# Substitutions in a nanobody designed against a flavin reductase-like protein

The target is a flavin reductase-like domain-containing protein from the bacterial candidate phyla, and the sequence may cover only one domain. The site comprises a β-strand, a nearby helix and adjoining loops.

Target sequence: MKKTSDIGKYYYCFPQTVAMIGVQKNIMPAAWHTPISADPALYGVLISPKRYTYELLMKENGFTVCFLDVNYAPLCAQTGSTSGRIVDKMKTFNITYTRAEKVNGPILENSYAAYECEKFDVQEYGDHFLFVGKIVLLHFQEGIVDNDRLTDEKKIAPMLYFGKDRYITTDPHRLKIYKRSFN

Starting nanobody: DVQLVESGGGLVNPGGSLRLSCAASGRPVSSYIMGWFRQAPGKEREFVVAIFRRGHILDAVSLEGRFTISRDNAKNTVYLQINSLRPEDTAVYYCASTDPKNGNGVRLNGGFDYWGQGTLVTVSS

Backbone model:
Amino acid sequence: MKKTSDIGKYYYCFPQTVAMIGVQKNIMPAAWHTPISADPALYGVLISPKRYTYELLMKENGFTVCFLDVNYAPLCAQTGSTSGRIVDKMKTFNITYTRAEKVNGPILENSYAAYECEKFDVQEYGDHFLFVGKIVLLHFQEGIVDNDRLTDEKKIAPMLYFGKDRYITTDPHRLKIYKRSFN
Amino acid sequence: DVQLVESGGGLVNPGGSLRLSCAASGRPVSSYIMGWFRQAPGKEREFVVAIFRRGHILDAVSLEGRFTISRDNAKNTVYLQINSLRPEDTAVYYCASTDPKNGNGVRLNGGFDYWGQGTLVTVSS
């Protein structure tokens, strides 16, 4: 195993799920997001203050997090390379969406799952802000995500970012199940 | 250690303006995330506005931009400018600070490290 003190691009070393972060009529792809807590249900997203989404997040009560199939990778590239300050992304890229119920943001029509998040905490970390939201509403596609919130691996190819504009997905033929014993 | 003392509260007419002050002693206000909260009678404390060390501002959207935070490092003082006052703005207003070096952010439910005693703003109905 090699080692280096040159830490640049450390975030290319592992695949990350891509989510679409929505506020008002704007969306932005993000690889830097995570569950924070199960109870209360908290979700974190990391946004640079250079992004239009940051400006909206600092002023709105909440945001949406939408998860799309890897076939929507072109949409990630298009929306990530343009600013909603200048461009109406929804109109320009023919994005179909509904308005979220609990927060001011979009729910993308082709999402297999989405969260509506009310802001809970905001923290500055280096060149990004961590926006923590309390999940107040779940959206999931019937027939793809079940009532236990389990995603059917045969019906969706999750979008994973591998850096340098590379997107990858899963292979359901390689699914492995190891039942844990809790005695 | 920082001590925070609010002033500038009082009785105002609807539509009026008021500026609250938060004088700090002990440590510079520029070392903290500074914020304002308020608590109306019989209600829980609510977030109003905060300013991060590098000047980024987080507003409560329900207040429609009527509340502006500013800071004067030379006087070691933080201000809250309240415009277009409404009867529902009647509350005790608290200045608060939190040190981001302790891993603390702006907790919208009021998890700041240091608090003033509050200053009462009454908007006549």

Numbering is sequential along each chain and follows no antibody scheme. All structures, and the effects scored at their interfaces, are computed predictions rather than measurements.

Initially, the nanobody's CDR3 loop runs along the target strand from Lys119 to Gln123. Its CDR2 loop covers a largely hydrophobic target patch (Pro49, Tyr54, Met58, Val122 and Phe129) and forms a salt bridge with target Glu124. Every substitution is in the nanobody, and each variant is built from and compared with the current lead, the best design so far.

1. Leucine 108 to methionine has a positive predicted effect and is carried forward. Both versions of this CDR3 residue lie against target Lys119 and share a backbone hydrogen bond with target Phe120. Methionine also packs against Phe120, as the neighbouring binder Arg107 now does, which may help in this sequence background.

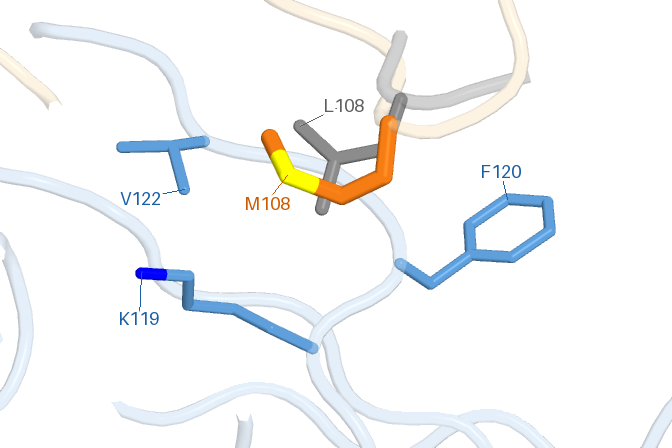
Leucine 108 to methionine, with the old side chain gray, the new one orange, and target Lys119, Phe120 and Val122 blue. Only one of the repeated predictions is pictured each time, with dashes for its possible hydrogen bonds; the discussion ignores those that don't recur across predictions.

2. Histidine 56 to arginine, isoleucine 57 to valine and methionine 108 to phenylalanine give a variant far inferior by the score. It cannot be placed reliably on the target. In the current lead, His56 of CDR2 contacts target Pro49 and Phe129 and hydrogen-bonds to Tyr54, while binder Ile57 only grazes target Met58. A long, charged arginine may suit that patch poorly, but no substitution is isolated.

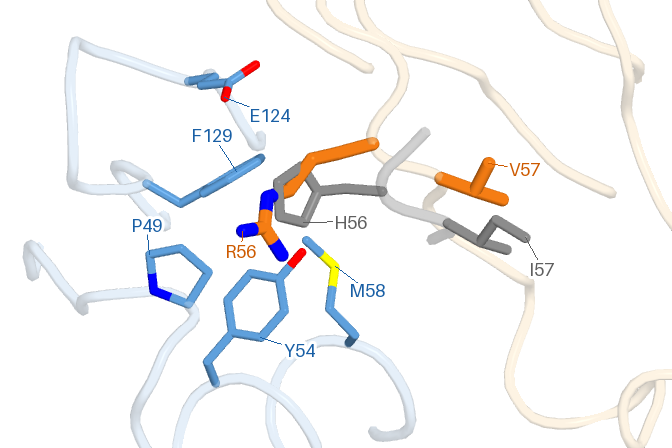
Histidine 56 to arginine and isoleucine 57 to valine, near target Pro49, Tyr54, Met58 and Phe129.

3. Aspartate 59 to serine with phenylalanine 112 to leucine is expected to enhance affinity, and both enter the current lead. Position 59 in CDR2 keeps its backbone hydrogen bond with Met58 of the target helix, and position 112 in CDR3 has no persistent target contact before or after. The contacts do not explain the gain.

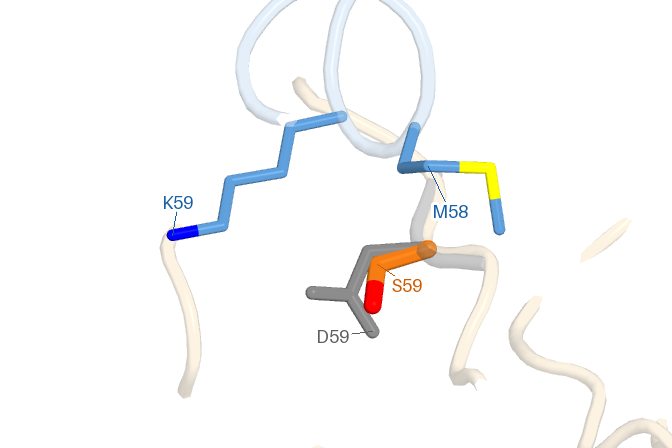
Aspartate 59 to serine, beside target Met58 and Lys59.

4. For glycine 105 to alanine with arginine 107 to lysine, the predicted effect is negative. Alanine adds packing against target Gln123, but binder Asn104 loses its backbone hydrogen bond to that residue. Lysine still touches target Asp121, yet lacks arginine's salt bridge to it and its contact with target Phe120. Positive charge alone may not replace the reach and flat guanidinium group of arginine.

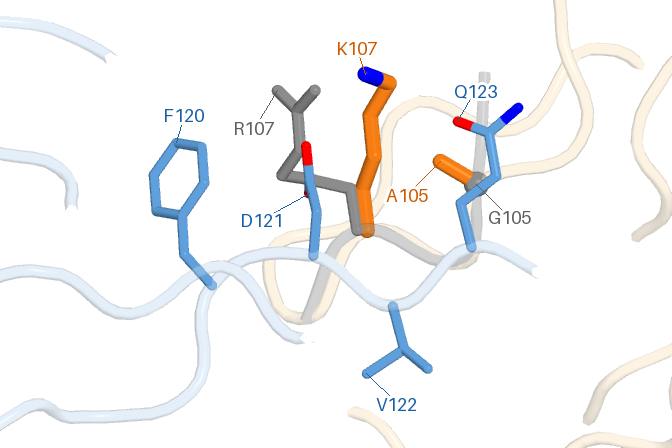
Glycine 105 to alanine and arginine 107 to lysine, along target Phe120 to Gln123.

5. Glycine 103 to methionine, arginine 107 to phenylalanine and methionine 108 to leucine are together expected to reduce affinity sharply. No dependable binding arrangement emerges. In the current lead, the Gly103 backbone hydrogen-bonds to target Gln123, and a bulkier residue could disturb that geometry. Phenylalanine also cannot form the salt bridge with target Asp121.

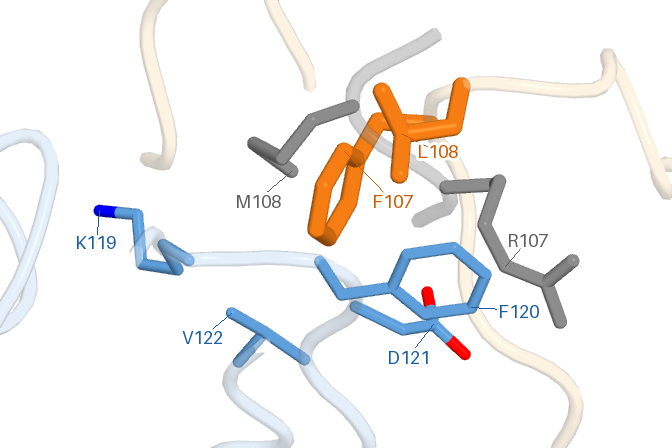
Methionine 108 to leucine and arginine 107 to phenylalanine, along target Lys119 to Val122.

6. The variant combining threonine 98 to lysine, glycine 105 to asparagine and asparagine 109 to serine is superior by the score and becomes the current lead. Where glycine only brushes the target strand, Asn105 hydrogen-bonds to target Asp121 and packs against Asp121 and Gln123. Binder Asn104 trades its hydrogen bond to Gln123 for one to the backbone of target Glu124. A neutral amide is a good partner for a carboxylate and plausibly contributes. Positions 98 and 109 make no lasting target contact in either form, but their share is not separated.

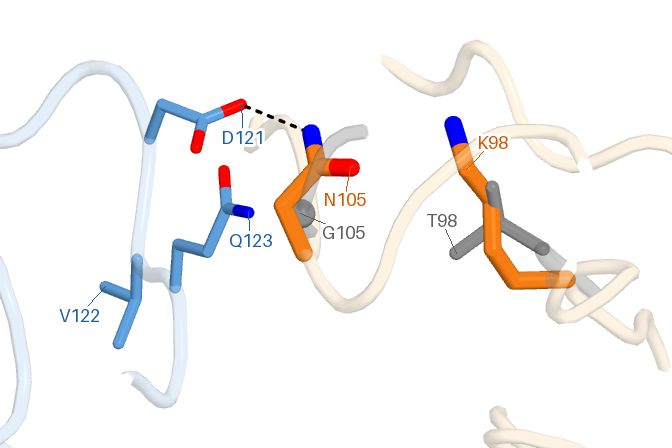
Glycine 105 to asparagine and threonine 98 to lysine, with target Asp121, Val122 and Gln123.

7. Asparagine 104 to glycine plus arginine 107 to asparagine has a strongly negative predicted effect. The complex is too uncertain to read contacts from. Glycine removes the side chain that bonds to the backbone of target Glu124 and may loosen CDR3, while a short, neutral Asn107 cannot pair its charge with target Asp121 as arginine does.

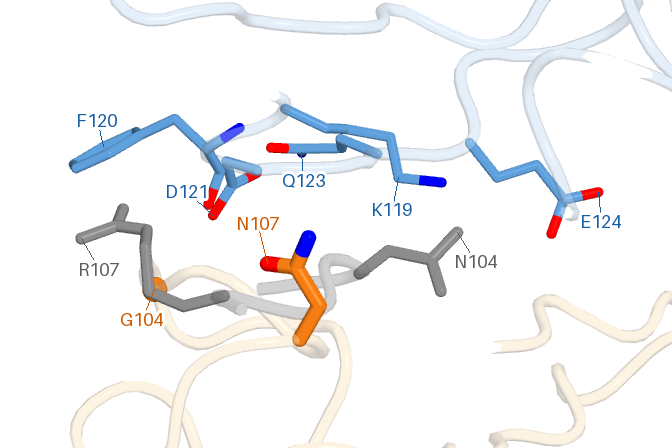
Asparagine 104 to glycine and arginine 107 to asparagine, overlaid on the earlier design's pose near target Asp121 and Glu124.

8. Valine 106 to proline alone is expected to reduce affinity greatly. In the current lead, Val106 pairs backbone to backbone with target Val122, whereas the variant has no trustworthy placement. Proline lacks an amide hydrogen and restricts the backbone, so it probably breaks the pairing of CDR3 with the target strand.

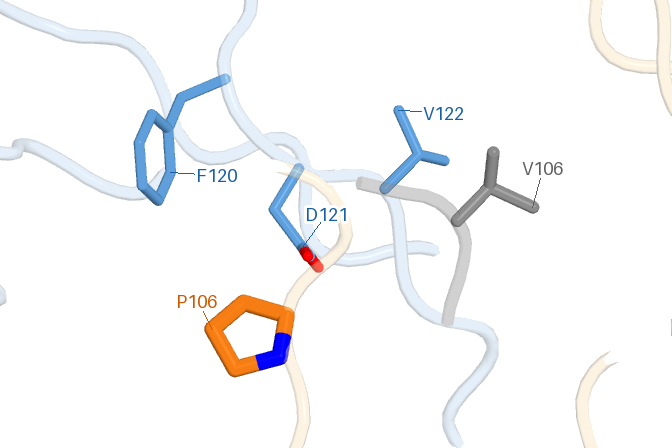
Valine 106 to proline, overlaid on the earlier design's pose beside target Phe120, Asp121 and Val122.

9. With phenylalanine 52 to glutamate, leucine 58 to phenylalanine and asparagine 105 to aspartate, the nanobody is far inferior by the score. Its position on the target is unresolved. In the current lead, Phe52 of CDR2 rests on target Met58, Val122, Glu124 and Phe129, and binder Leu58 shares Met58 and Val122. The new carboxylates may be repelled by target Glu124 and Asp121, and Phe58 may crowd the patch.

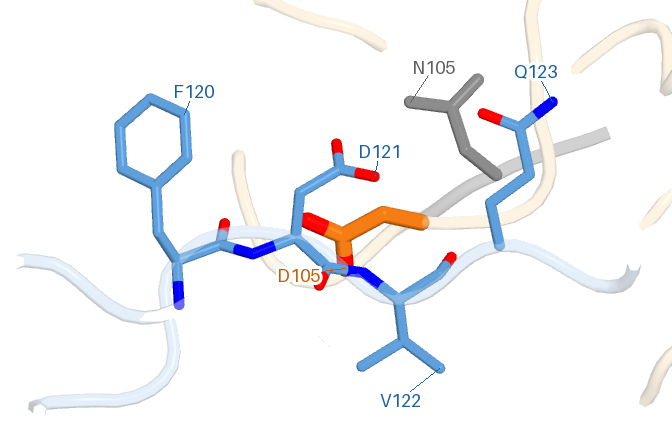
Asparagine 105 to aspartate, overlaid on the earlier design's pose along target Phe120 to Gln123.

10. Serine 59 to aspartate, asparagine 105 to glutamine and arginine 107 to histidine have a large negative predicted effect. Position 59 keeps its backbone bond, and Gln105 and His107 retain the packing of their predecessors. However, the hydrogen bond and salt bridge to target Asp121 both disappear, as does a bond from binder Asn104 to the backbone of target Glu124. New packing of binder His56 on target Tyr54 and binder Val61 on target Lys59 does not compensate, suggesting that the polar contacts matter more here.

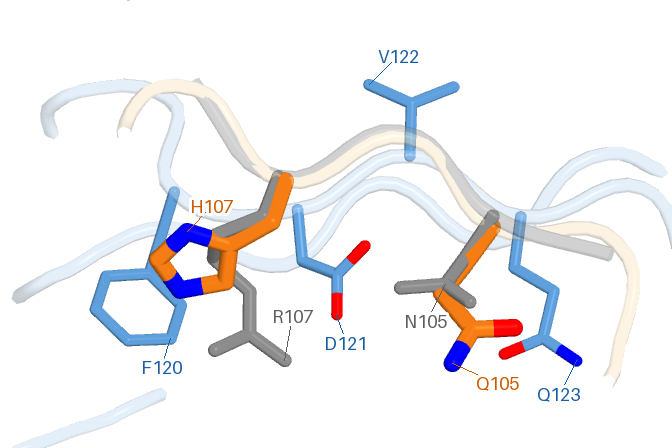
Asparagine 105 to glutamine and arginine 107 to histidine, along target Phe120 to Gln123.

11. Phenylalanine 52 to valine with asparagine 104 to isoleucine is expected to reduce affinity severely. The prediction settles on no clear binding mode. Valine is hydrophobic but probably too small to span the surface under the phenyl ring, and the isoleucine side chain cannot hydrogen-bond to the backbone of target Glu124. Either could account for the loss.

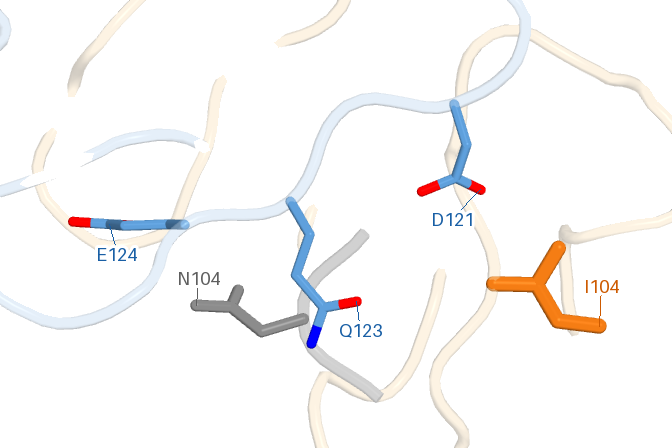
Asparagine 104 to isoleucine, overlaid on the earlier design's pose near target Asp121, Gln123 and Glu124.

12. Methionine 108 to leucine is about equivalent by the score, so the current lead keeps methionine. Leucine gives up packing against target Phe120 but retains the backbone bond to it and the contact with target Lys119. The advantage seen in variant 1 therefore appears to depend on the surrounding sequence.

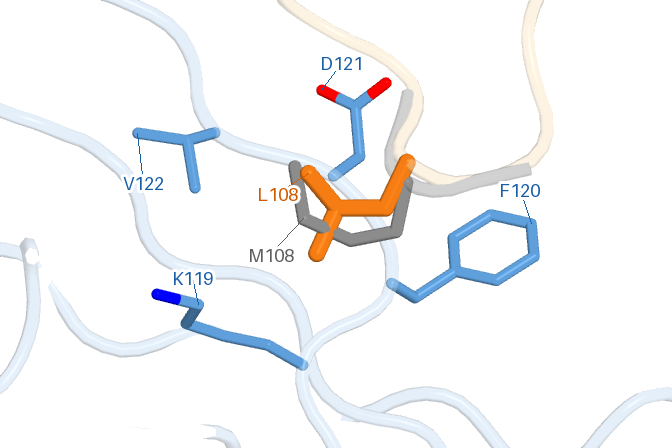
Methionine 108 to leucine, along target Lys119 to Val122.

13. For serine 59 to glycine, asparagine 105 to phenylalanine and arginine 107 to tyrosine, the predicted effect is strongly negative. No credible complex is obtained. Bulky aromatic rings replace both polar partners of target Asp121, a likely liability. Glycine could still make the backbone bond with target Met58, although it may add unhelpful flexibility.

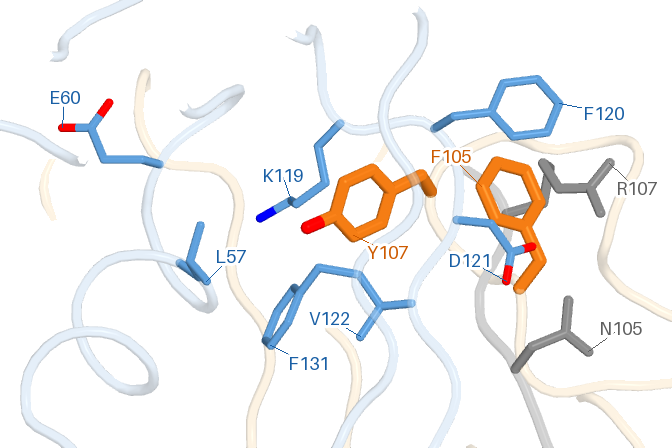
Asparagine 105 to phenylalanine and arginine 107 to tyrosine, overlaid on the earlier design's pose near target Phe120, Asp121 and Val122.

14. Arginine 54 to asparagine, histidine 56 to lysine and asparagine 105 to tyrosine leave the design greatly inferior by the score. Its bound orientation is uncertain. In the current lead, Arg54 of CDR2 forms the salt bridge with target Glu124 and a hydrogen bond to the backbone of target Gly126. Asparagine lacks that charge and reach, though the other substitutions also put bonds to target Tyr54 and Asp121 at risk.

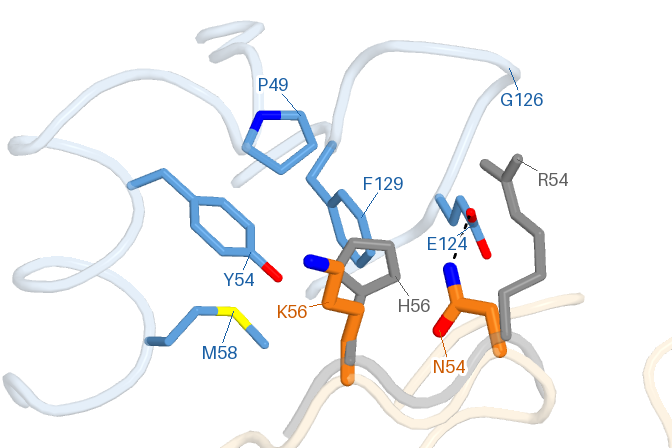
Arginine 54 to asparagine and histidine 56 to lysine, near target Tyr54, Glu124, Gly126 and Phe129.

15. Phenylalanine 52 to asparagine with asparagine 105 to serine is expected to reduce affinity substantially. The variant cannot be positioned with confidence. A small polar residue presumably covers the hydrophobic patch poorly, and serine may be too short to reach target Asp121.

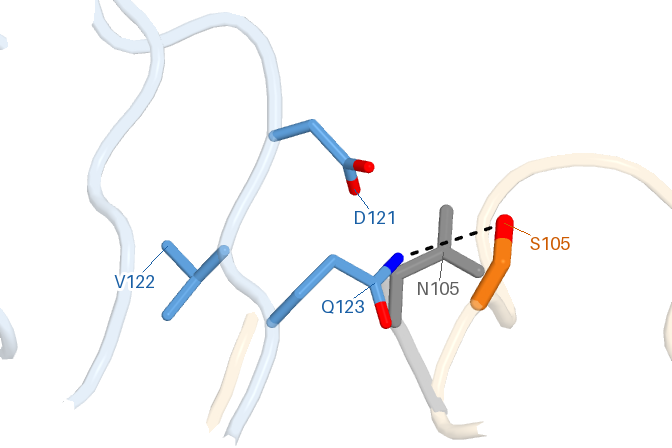
Asparagine 105 to serine, beside target Asp121, Val122 and Gln123.

16. Phenylalanine 52 to tyrosine, leucine 58 to arginine and asparagine 105 to aspartate have a strongly negative predicted effect. No reliable interface is modelled. Tyrosine keeps the ring, but its hydroxyl and the arginine bring polarity towards target Met58 and Val122. As in variant 9, Asp105 would face the like charge of target Asp121, so tyrosine cannot be judged separately.

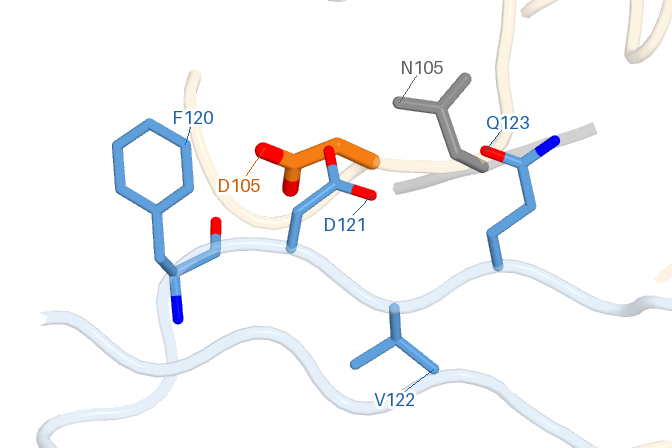
Asparagine 105 to aspartate, superimposed on the earlier design's pose with target Phe120 to Gln123.

The best design overall is variant 6, which is far superior to the start by the score and has a confidently predicted interface. It differs from the start at Ser59, Lys98, Asn105, Met108, Ser109 and Leu112.

Final nanobody: DVQLVESGGGLVNPGGSLRLSCAASGRPVSSYIMGWFRQAPGKEREFVVAIFRRGHILSAVSLEGRFTISRDNAKNTVYLQINSLRPEDTAVYYCASKDPKNGNNVRMSGGLDYWGQGTLVTVSS

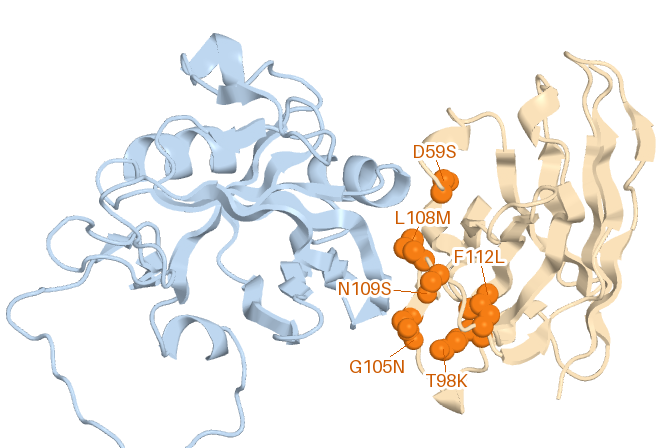
The final complex, with the target pale blue, the nanobody pale orange and side chains that differ from the start as orange spheres.

The predictions favor a CDR3 whose backbone at positions 104, 106 and 108 pairs with target Glu124, Val122 and Phe120. They favor binder Asn105 and Arg107 as partners for target Asp121, asparagine at 104, and either methionine or leucine at 108. In CDR2, the favored design has hydrophobic Phe52 and Leu58 over target Met58 and Val122, positively charged Arg54 against target Glu124, and His56 bonded to target Tyr54. Binder Ser59 and framework Val61 add backbone bonds to the target helix.

The predictions argue against proline at 106, replacing Arg107, acidic or bulky residues at 105, and small or polar residues at 52. Only the proline warning rests on a single substitution; the others are inferred from combinations.